# Fitting a minibinder to a YtkA-like domain

How does a small protein hold on to a surface where greasy side chains, polar groups and bare backbone lie side by side? That was the problem posed by this site on a YtkA-like domain-containing protein from Alphaproteobacteria. A binder had to cover nonpolar surface without stranding the polar groups nearby. The structures and binding outcomes that follow were all predicted by computer, and none came from an assay.

The target sequence: MELDLSTTRPSSFKKFIVSVNSSLTPIAINKIHSWEIRVKTPDGRPVNDATITIIGGMPMHQHGMPTAPRVTKNLGQGRYLLEGMKFSMTGWWELIVQIDAGSFQDNVTFNLMLR

The starting minibinder, 94 residues long: MKKVRKKQKKLKKKHKDLNGLFMSEDEGRVEIILSILKFDATDKDIKKISKKLEKVAKELAKEIRKQGKYSIEVLPVYILGNNHILRIKAQLLN

At the outset, the binder's first two strands lay near target Phe13 and the stretch from Gln98 to Asn107. Its fourth and fifth strands faced the region around target Ile55 and Glu94. Each variant was made from, and compared with, the best design up to that point, which we will call the parent sequence.

## Aspartate 26 to isoleucine and leucine 80 to serine

Binder Asp26, in a loop, touched target Phe13 and formed a salt bridge with Lys15. Leu80, on the fourth strand, covered target Ile55 through Pro59, Glu94 and Ile96. With both substituted, the prediction left the parent sequence the better binder.

Ile26 reached target Phe104 but lost the salt bridge, while Ser80 made only a hydrogen bond to target Glu94. Either loss could have been responsible.

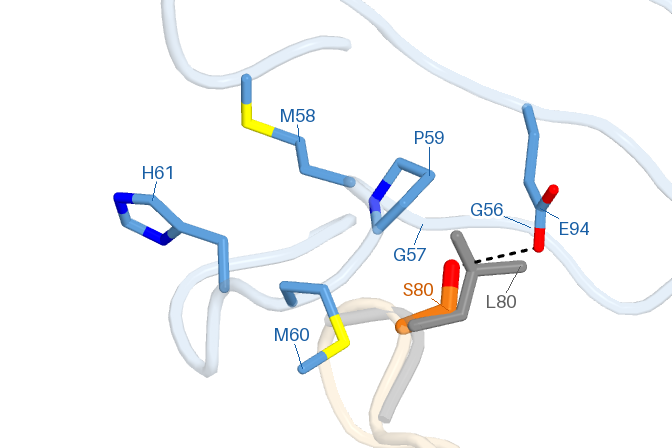
Leucine 80 to serine near target Gly56 through His61 and Glu94, with the old side chain gray, the new one orange and target residues blue. Dashes in these pictures mark polar contacts in a single prediction; only those that persist from model to model count as bonds in the text.

## Leucine 80 to valine

Here Leu80 alone was changed, over that same patch around target Gly57. The predicted effect on binding was strongly negative.

Val80 touched only target Gly57 and Glu94, and binder Tyr78 lost its hydrogen bond to Glu94. Valine, though hydrophobic, was probably too short to span the patch.

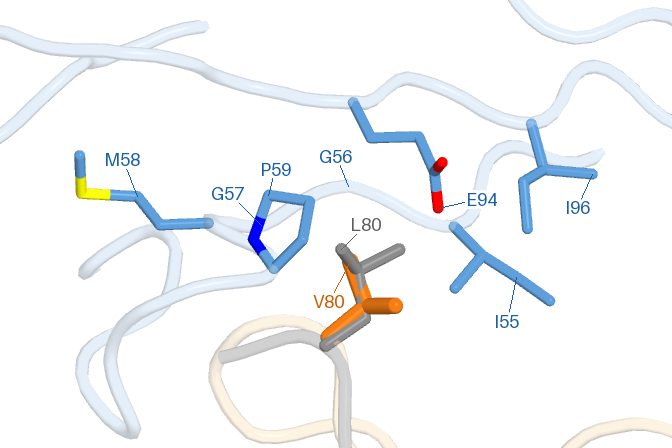
Leucine 80 to valine, facing target Ile55 through Pro59, Glu94 and Ile96.

## Phenylalanine 22 to asparagine and phenylalanine 39 to serine

Phe22, on the binder's first strand, lay across target Gln98, Ile99, Asp100, Gln105 and Asp106. Loop residue Phe39 merely grazed target Met65 and Pro66. Once both were replaced, the binder was expected to grip more loosely than the parent sequence.

Asn22 hydrogen-bonded to the target backbone at Ile99 and Asp106, and several neighbouring contacts rearranged. The new bonds may not have repaid the lost aromatic packing, although Ser39 could also have contributed.

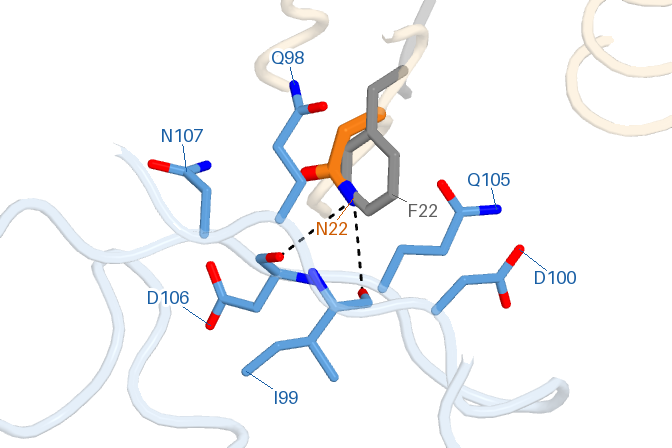
Phenylalanine 22 to asparagine beside target Gln98 through Asp100 and Gln105 through Asn107.

## Phenylalanine 22 to arginine and valine 30 to methionine

This variant exchanged the same ring for a charged chain and lengthened second-strand Val30, which brushed target Phe13. If tested, it was predicted to finish far behind the parent sequence.

The modelled complex was too uncertain to offer any contacts as an explanation.

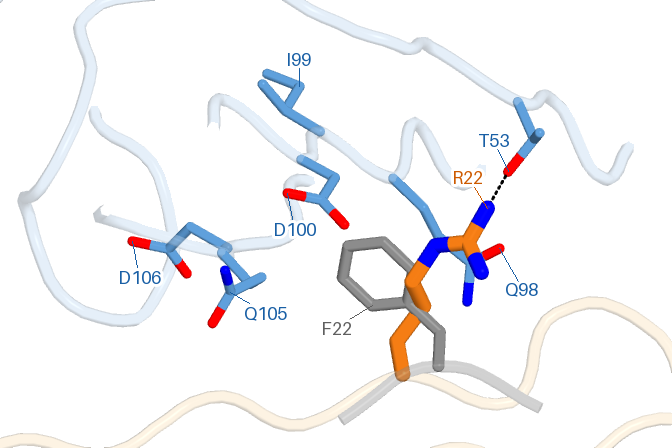
Phenylalanine 22 to arginine, with target Gln98 through Asp100, Gln105 and Asp106.

## Isoleucine 33 to threonine

Ile33, on the binder's second strand, rested against target Asn107. With threonine there, the variant was predicted to match the parent sequence, which was retained.

Thr33 only skimmed target Gln98, and binder Phe22 slipped off target Asp100. The isoleucine had apparently contributed little.

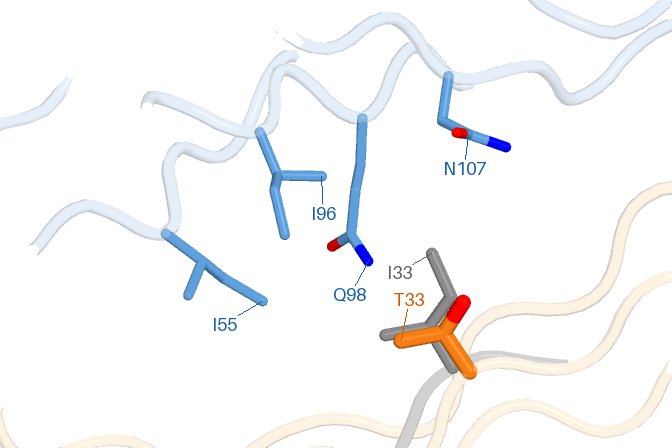
Isoleucine 33 to threonine among target Ile55, Ile96, Gln98 and Asn107.

## Phenylalanine 22 to methionine and glutamate 31 to asparagine

Binder Phe22 still covered the area around target Gln98, while second-strand Glu31 touched target Phe13 and hydrogen-bonded to Asn107. The computed effect of replacing both was sharply negative.

Met22 covered less than the ring had, and Asn31 lacked the bond to target Asn107. Binder Arg29 also let go of target Ser12. These losses plausibly added up, but neither substitution could be singled out.

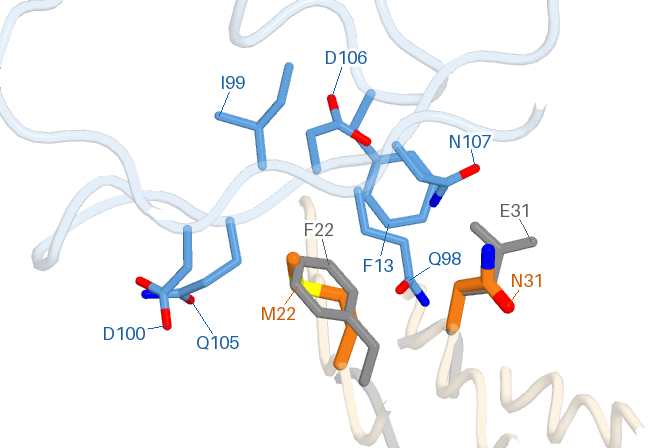
Phenylalanine 22 to methionine and glutamate 31 to asparagine, near target Phe13, Gln98, Gln105 and Asn107.

## Leucine 80 to isoleucine

Next, binder Leu80, spanning target Ile55 through Pro59, Glu94 and Ile96, became its isomer. With that substitution made, the modelled grip was looser than that of the parent sequence.

Ile80 kept part of the patch but lost target Gly56, Glu94 and Ile96. Since size was unchanged, shape was the likely cause: isoleucine, like valine, branches right beside the backbone.

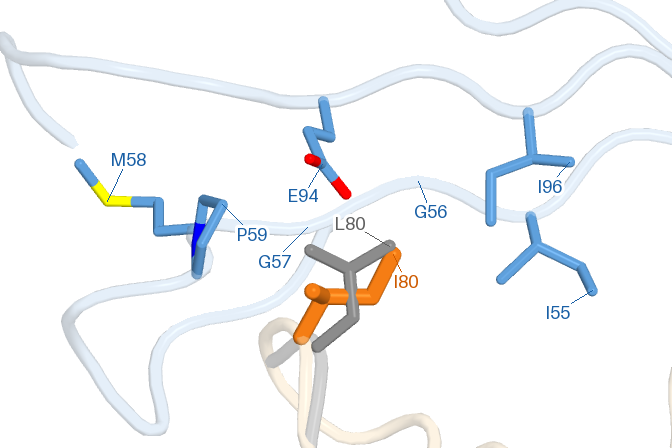
Leucine 80 to isoleucine against target Ile55 through Pro59, Glu94 and Ile96.

## Glutamate 25 to aspartate

First-strand Glu25 made only glancing contact with target Phe13. In a test, the shorter aspartate would be expected to come out ahead, and this variant became the parent sequence.

Asp25 touched the target just as lightly, so the contacts did not explain the gain.

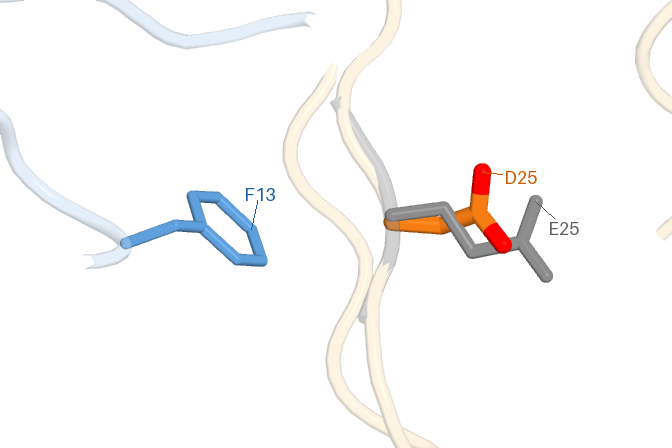
Glutamate 25 to aspartate near target Phe13.

## Methionine 23 to glutamine

Met23, also on the first strand, scarcely reached target Gln105. With glutamine in its place, the parent sequence was predicted to be much the better binder.

Gln23 actually made more contact, meeting target Phe13 and Asp106 and hydrogen-bonding to Asn107. Binder Leu21 moved onto the target as Phe22 withdrew from target Gln98 through Asp100. Perhaps stripping water from the new amide cost more than its bonds returned.

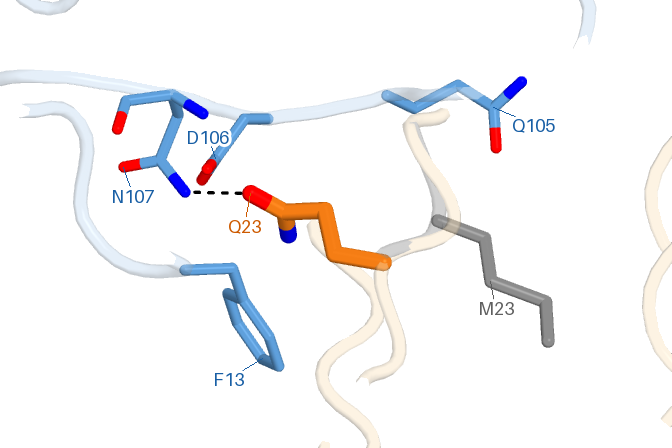
Methionine 23 to glutamine near target Phe13 and Gln105 through Asn107, with the old binder overlaid on the new pose.

## Arginine 5 to glutamine and serine 24 to aspartate

Arg5, in the binder's first helix, hydrogen-bonded to target Gln105. First-strand Ser24 touched target Phe13 and Gln105 and bonded to the latter's backbone. The predicted effect of the pair was positive, and both substitutions were carried forward.

The pose shifted. Gln5 hardly met the target, Asp24 made a backbone hydrogen bond with target Lys15, and binder Leu21 settled on target Gln98 and Gln105. Binder Phe22 traded its packing for a backbone bond with target Gln105. This new seating may have helped, though neither substitution was tried alone.

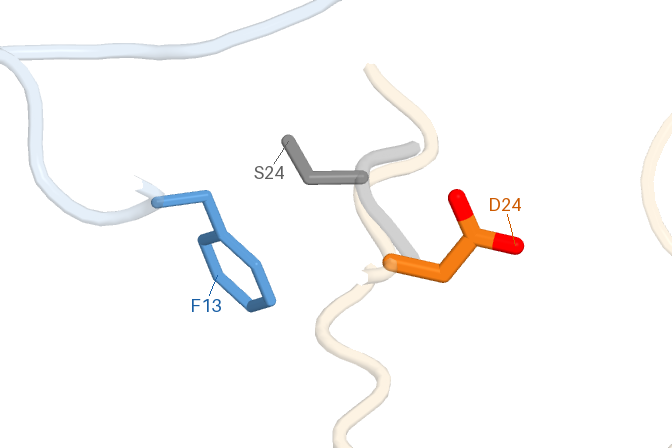
Serine 24 to aspartate near target Phe13, with the old binder overlaid on the new pose.

## Isoleucine 33 to methionine and leucine 37 to glutamate

On the second strand, Ile33 leaned on target Asn107, while Leu37 had no lasting target contact. Once both were changed, the binder was predicted to hold more tightly, giving a new parent sequence.

Met33 lay against target Ile96 and Gln98, and Glu37 just reached target Arg70. Methionine's longer nonpolar reach was a plausible cause, but a weak charge attraction could have shared the credit.

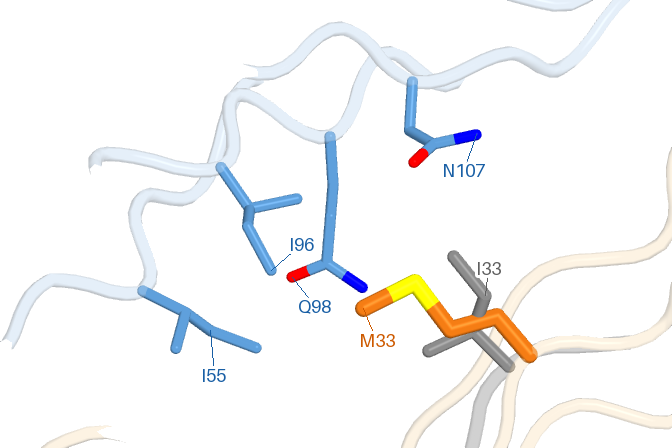
Isoleucine 33 to methionine among target Ile55, Ile96, Gln98 and Asn107.

## Phenylalanine 22 to asparagine and leucine 80 to lysine

Binder Phe22 now held target Gln105 through a backbone bond, and Leu80 covered target Ile55, Gly57, Pro59, Glu94 and Ile96. Put to a test, the double variant was expected to trail the parent sequence.

Asn22 preserved the backbone bond. Lys80 formed a salt bridge with target Glu94 but left Gly57 and Pro59, and binder Tyr78 lost its bond to Glu94. The charge pair seemed a poor trade.

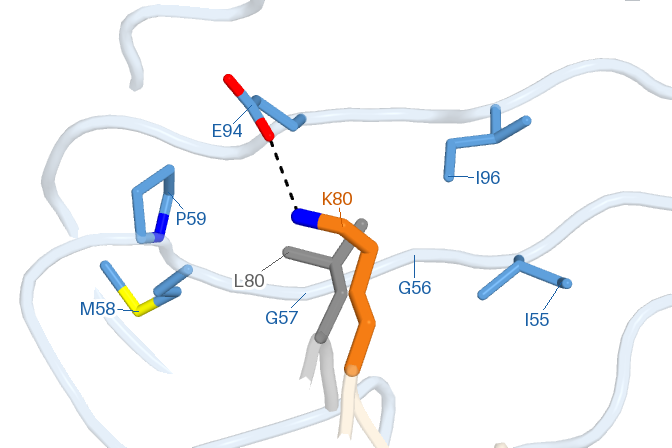
Leucine 80 to lysine beside target Ile55 through Pro59, Glu94 and Ile96.

## Leucine 21 to glutamine and leucine 80 to methionine

First-strand Leu21 sat on target Gln98 and Gln105, and Leu80 on the patch around target Gly57. With both replaced, the parent sequence remained the better predicted binder.

Gln21 added hydrogen bonds to target Ile99, Asp100, Asp106 and Asn107. Met80 gained target Gly56 but lost Gly57 and Pro59. Either the altered packing or the cost of burying glutamine might have outweighed the new bonds.

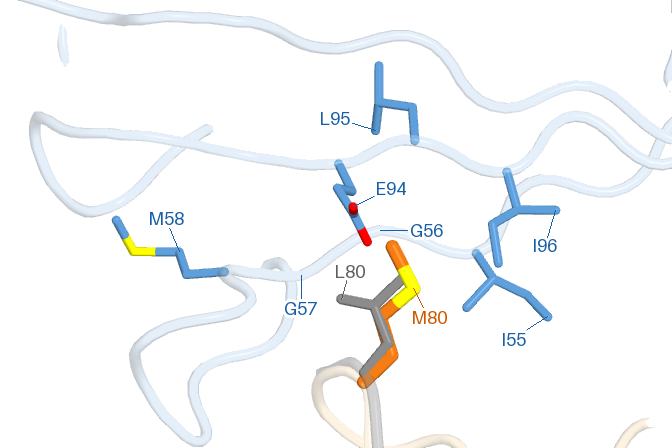
Leucine 80 to methionine beside target Ile55 through Met58 and Glu94 through Ile96.

## Asparagine 83 to threonine

Asn83, on the binder's fifth strand, touched target Ile55. The computed effect of threonine was neutral, and it was not kept.

Thr83 made the same contact, and binder Leu80 picked up target Gly56. Either small side chain appeared adequate.

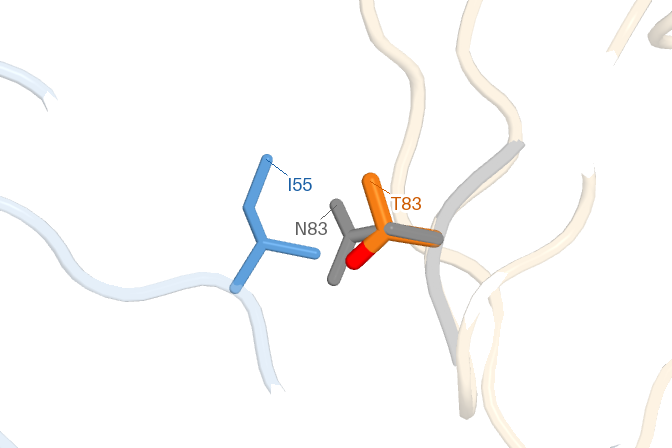
Asparagine 83 to threonine next to target Ile55.

## Aspartate 24 to glutamate

Binder Asp24 shared a backbone hydrogen bond with target Lys15. Once it was lengthened to glutamate, the binder was expected to grip about as tightly as before, so aspartate stayed.

The bond persisted, probably because a backbone interaction depends little on side-chain length.

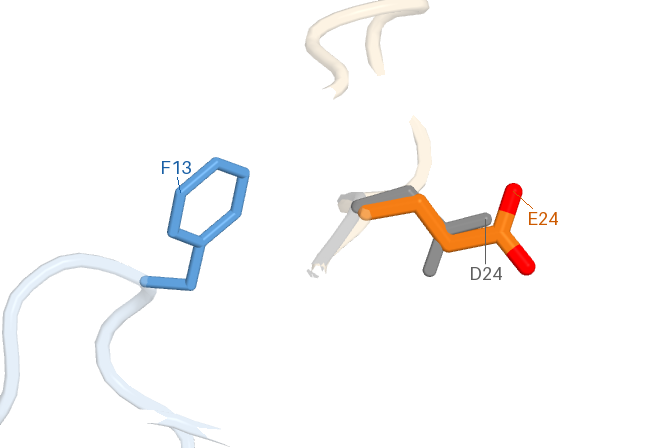
Aspartate 24 to glutamate near target Phe13.

## Phenylalanine 22 to isoleucine and glutamate 31 to leucine

Binder Phe22 had its backbone bond with target Gln105, and Glu31 rested on target Phe13. If tested, this aliphatic pair was predicted to fall behind the parent sequence.

Both contacts survived, and binder Asn19 gained a bond to target Gln98. However, binder Arg29, Met33 and Arg87 lost contacts with target Ser12, Gln98 and Asn107, respectively, suggesting an indirect cost.

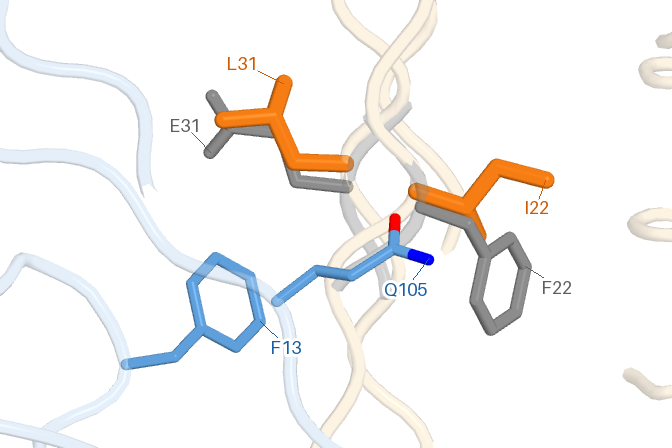
Phenylalanine 22 to isoleucine and glutamate 31 to leucine, with target Phe13 and Gln105.

## Arginine 29 to glutamate

Second-strand Arg29 hydrogen-bonded to target Ser12 and lay against Phe13. With its charge reversed, the variant matched the parent sequence in predicted binding and was not adopted.

Glu29 lost the hydrogen bonds but still touched target Phe13, so those bonds were probably worth little.

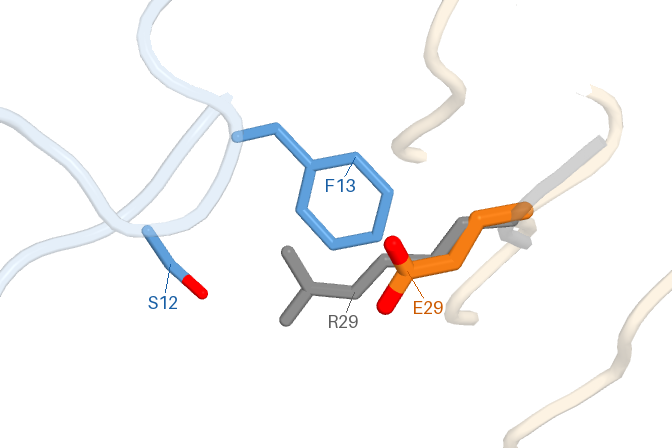
Arginine 29 to glutamate beside target Ser12 and Phe13.

## Phenylalanine 22 to leucine and leucine 80 to aspartate

Binder Phe22 was bonded to target Gln105, while the patch under Leu80 included target Glu94. The predicted effect of these substitutions was severely negative.

Leu22 only grazed target Gln105, and Asp80 put a negative charge close to target Glu94. Binder Tyr78 and Arg87 both lost their hydrogen bonds to the target. Repulsion and lost packing were likely causes, though Leu22 may have played a part.

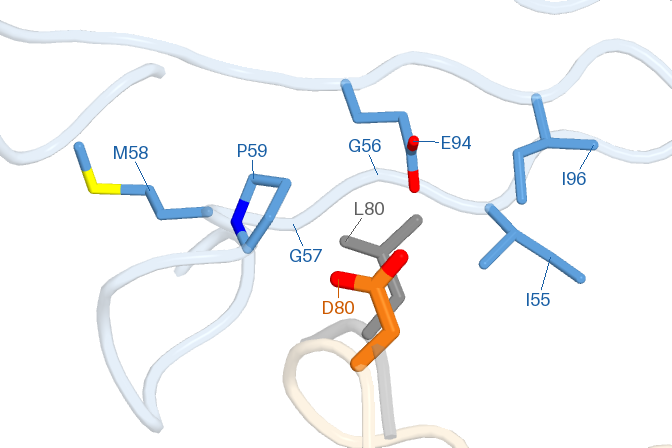
Leucine 80 to aspartate facing target Ile55 through Pro59, Glu94 and Ile96.

## What this target asked of a binder

The best design combined arginine 5 to glutamine, serine 24 to aspartate, glutamate 25 to aspartate, isoleucine 33 to methionine and leucine 37 to glutamate. It was predicted to bind far better than the starting design, with a confidently modelled interface.

The final sequence: MKKVQKKQKKLKKKHKDLNGLFMDDDEGRVEIMLSIEKFDATDKDIKKISKKLEKVAKELAKEIRKQGKYSIEVLPVYILGNNHILRIKAQLLN

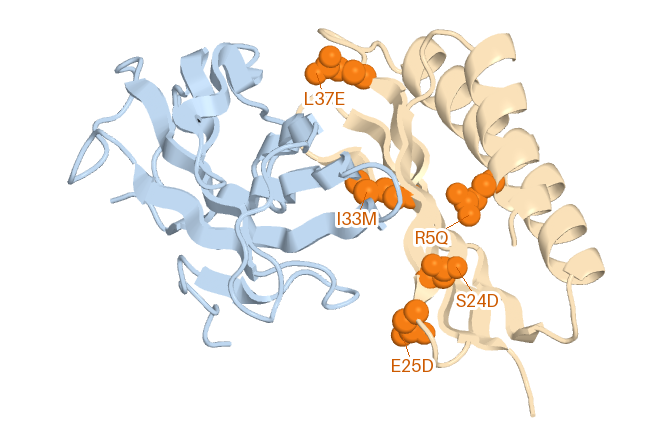
The final complex, with the target pale blue, the binder pale orange and side chains that differ from the start as orange spheres.

The predictions most clearly favored leucine at binder position 80, spanning target Ile55, Gly57, Pro59, Glu94 and Ile96. Valine and isoleucine each lost ground alone, while serine, lysine, methionine and aspartate did so alongside other substitutions. Nearby, binder Tyr78 bonded to target Glu94, and Ile85 and a small residue at 83 covered target Ile55.

Across the rest of the site, the favored design placed nonpolar binder side chains on mixed surface: Leu21 on target Gln98 and Gln105, Met23 on target Phe13, Asp106 and Asn107, and Met33 on target Ile96 and Gln98. Binder positions 22 and 24 supplied backbone bonds, and Arg87 bonded to target Asn107. Around target Phe13, binder Glu31 was retained, position 25 preferred aspartate to glutamate, and position 29 tolerated either charge.

The predictions argued against early branching or an acid at binder position 80, against glutamine at 23, and against giving up well-fitted nonpolar packing merely to add hydrogen bonds or a salt bridge.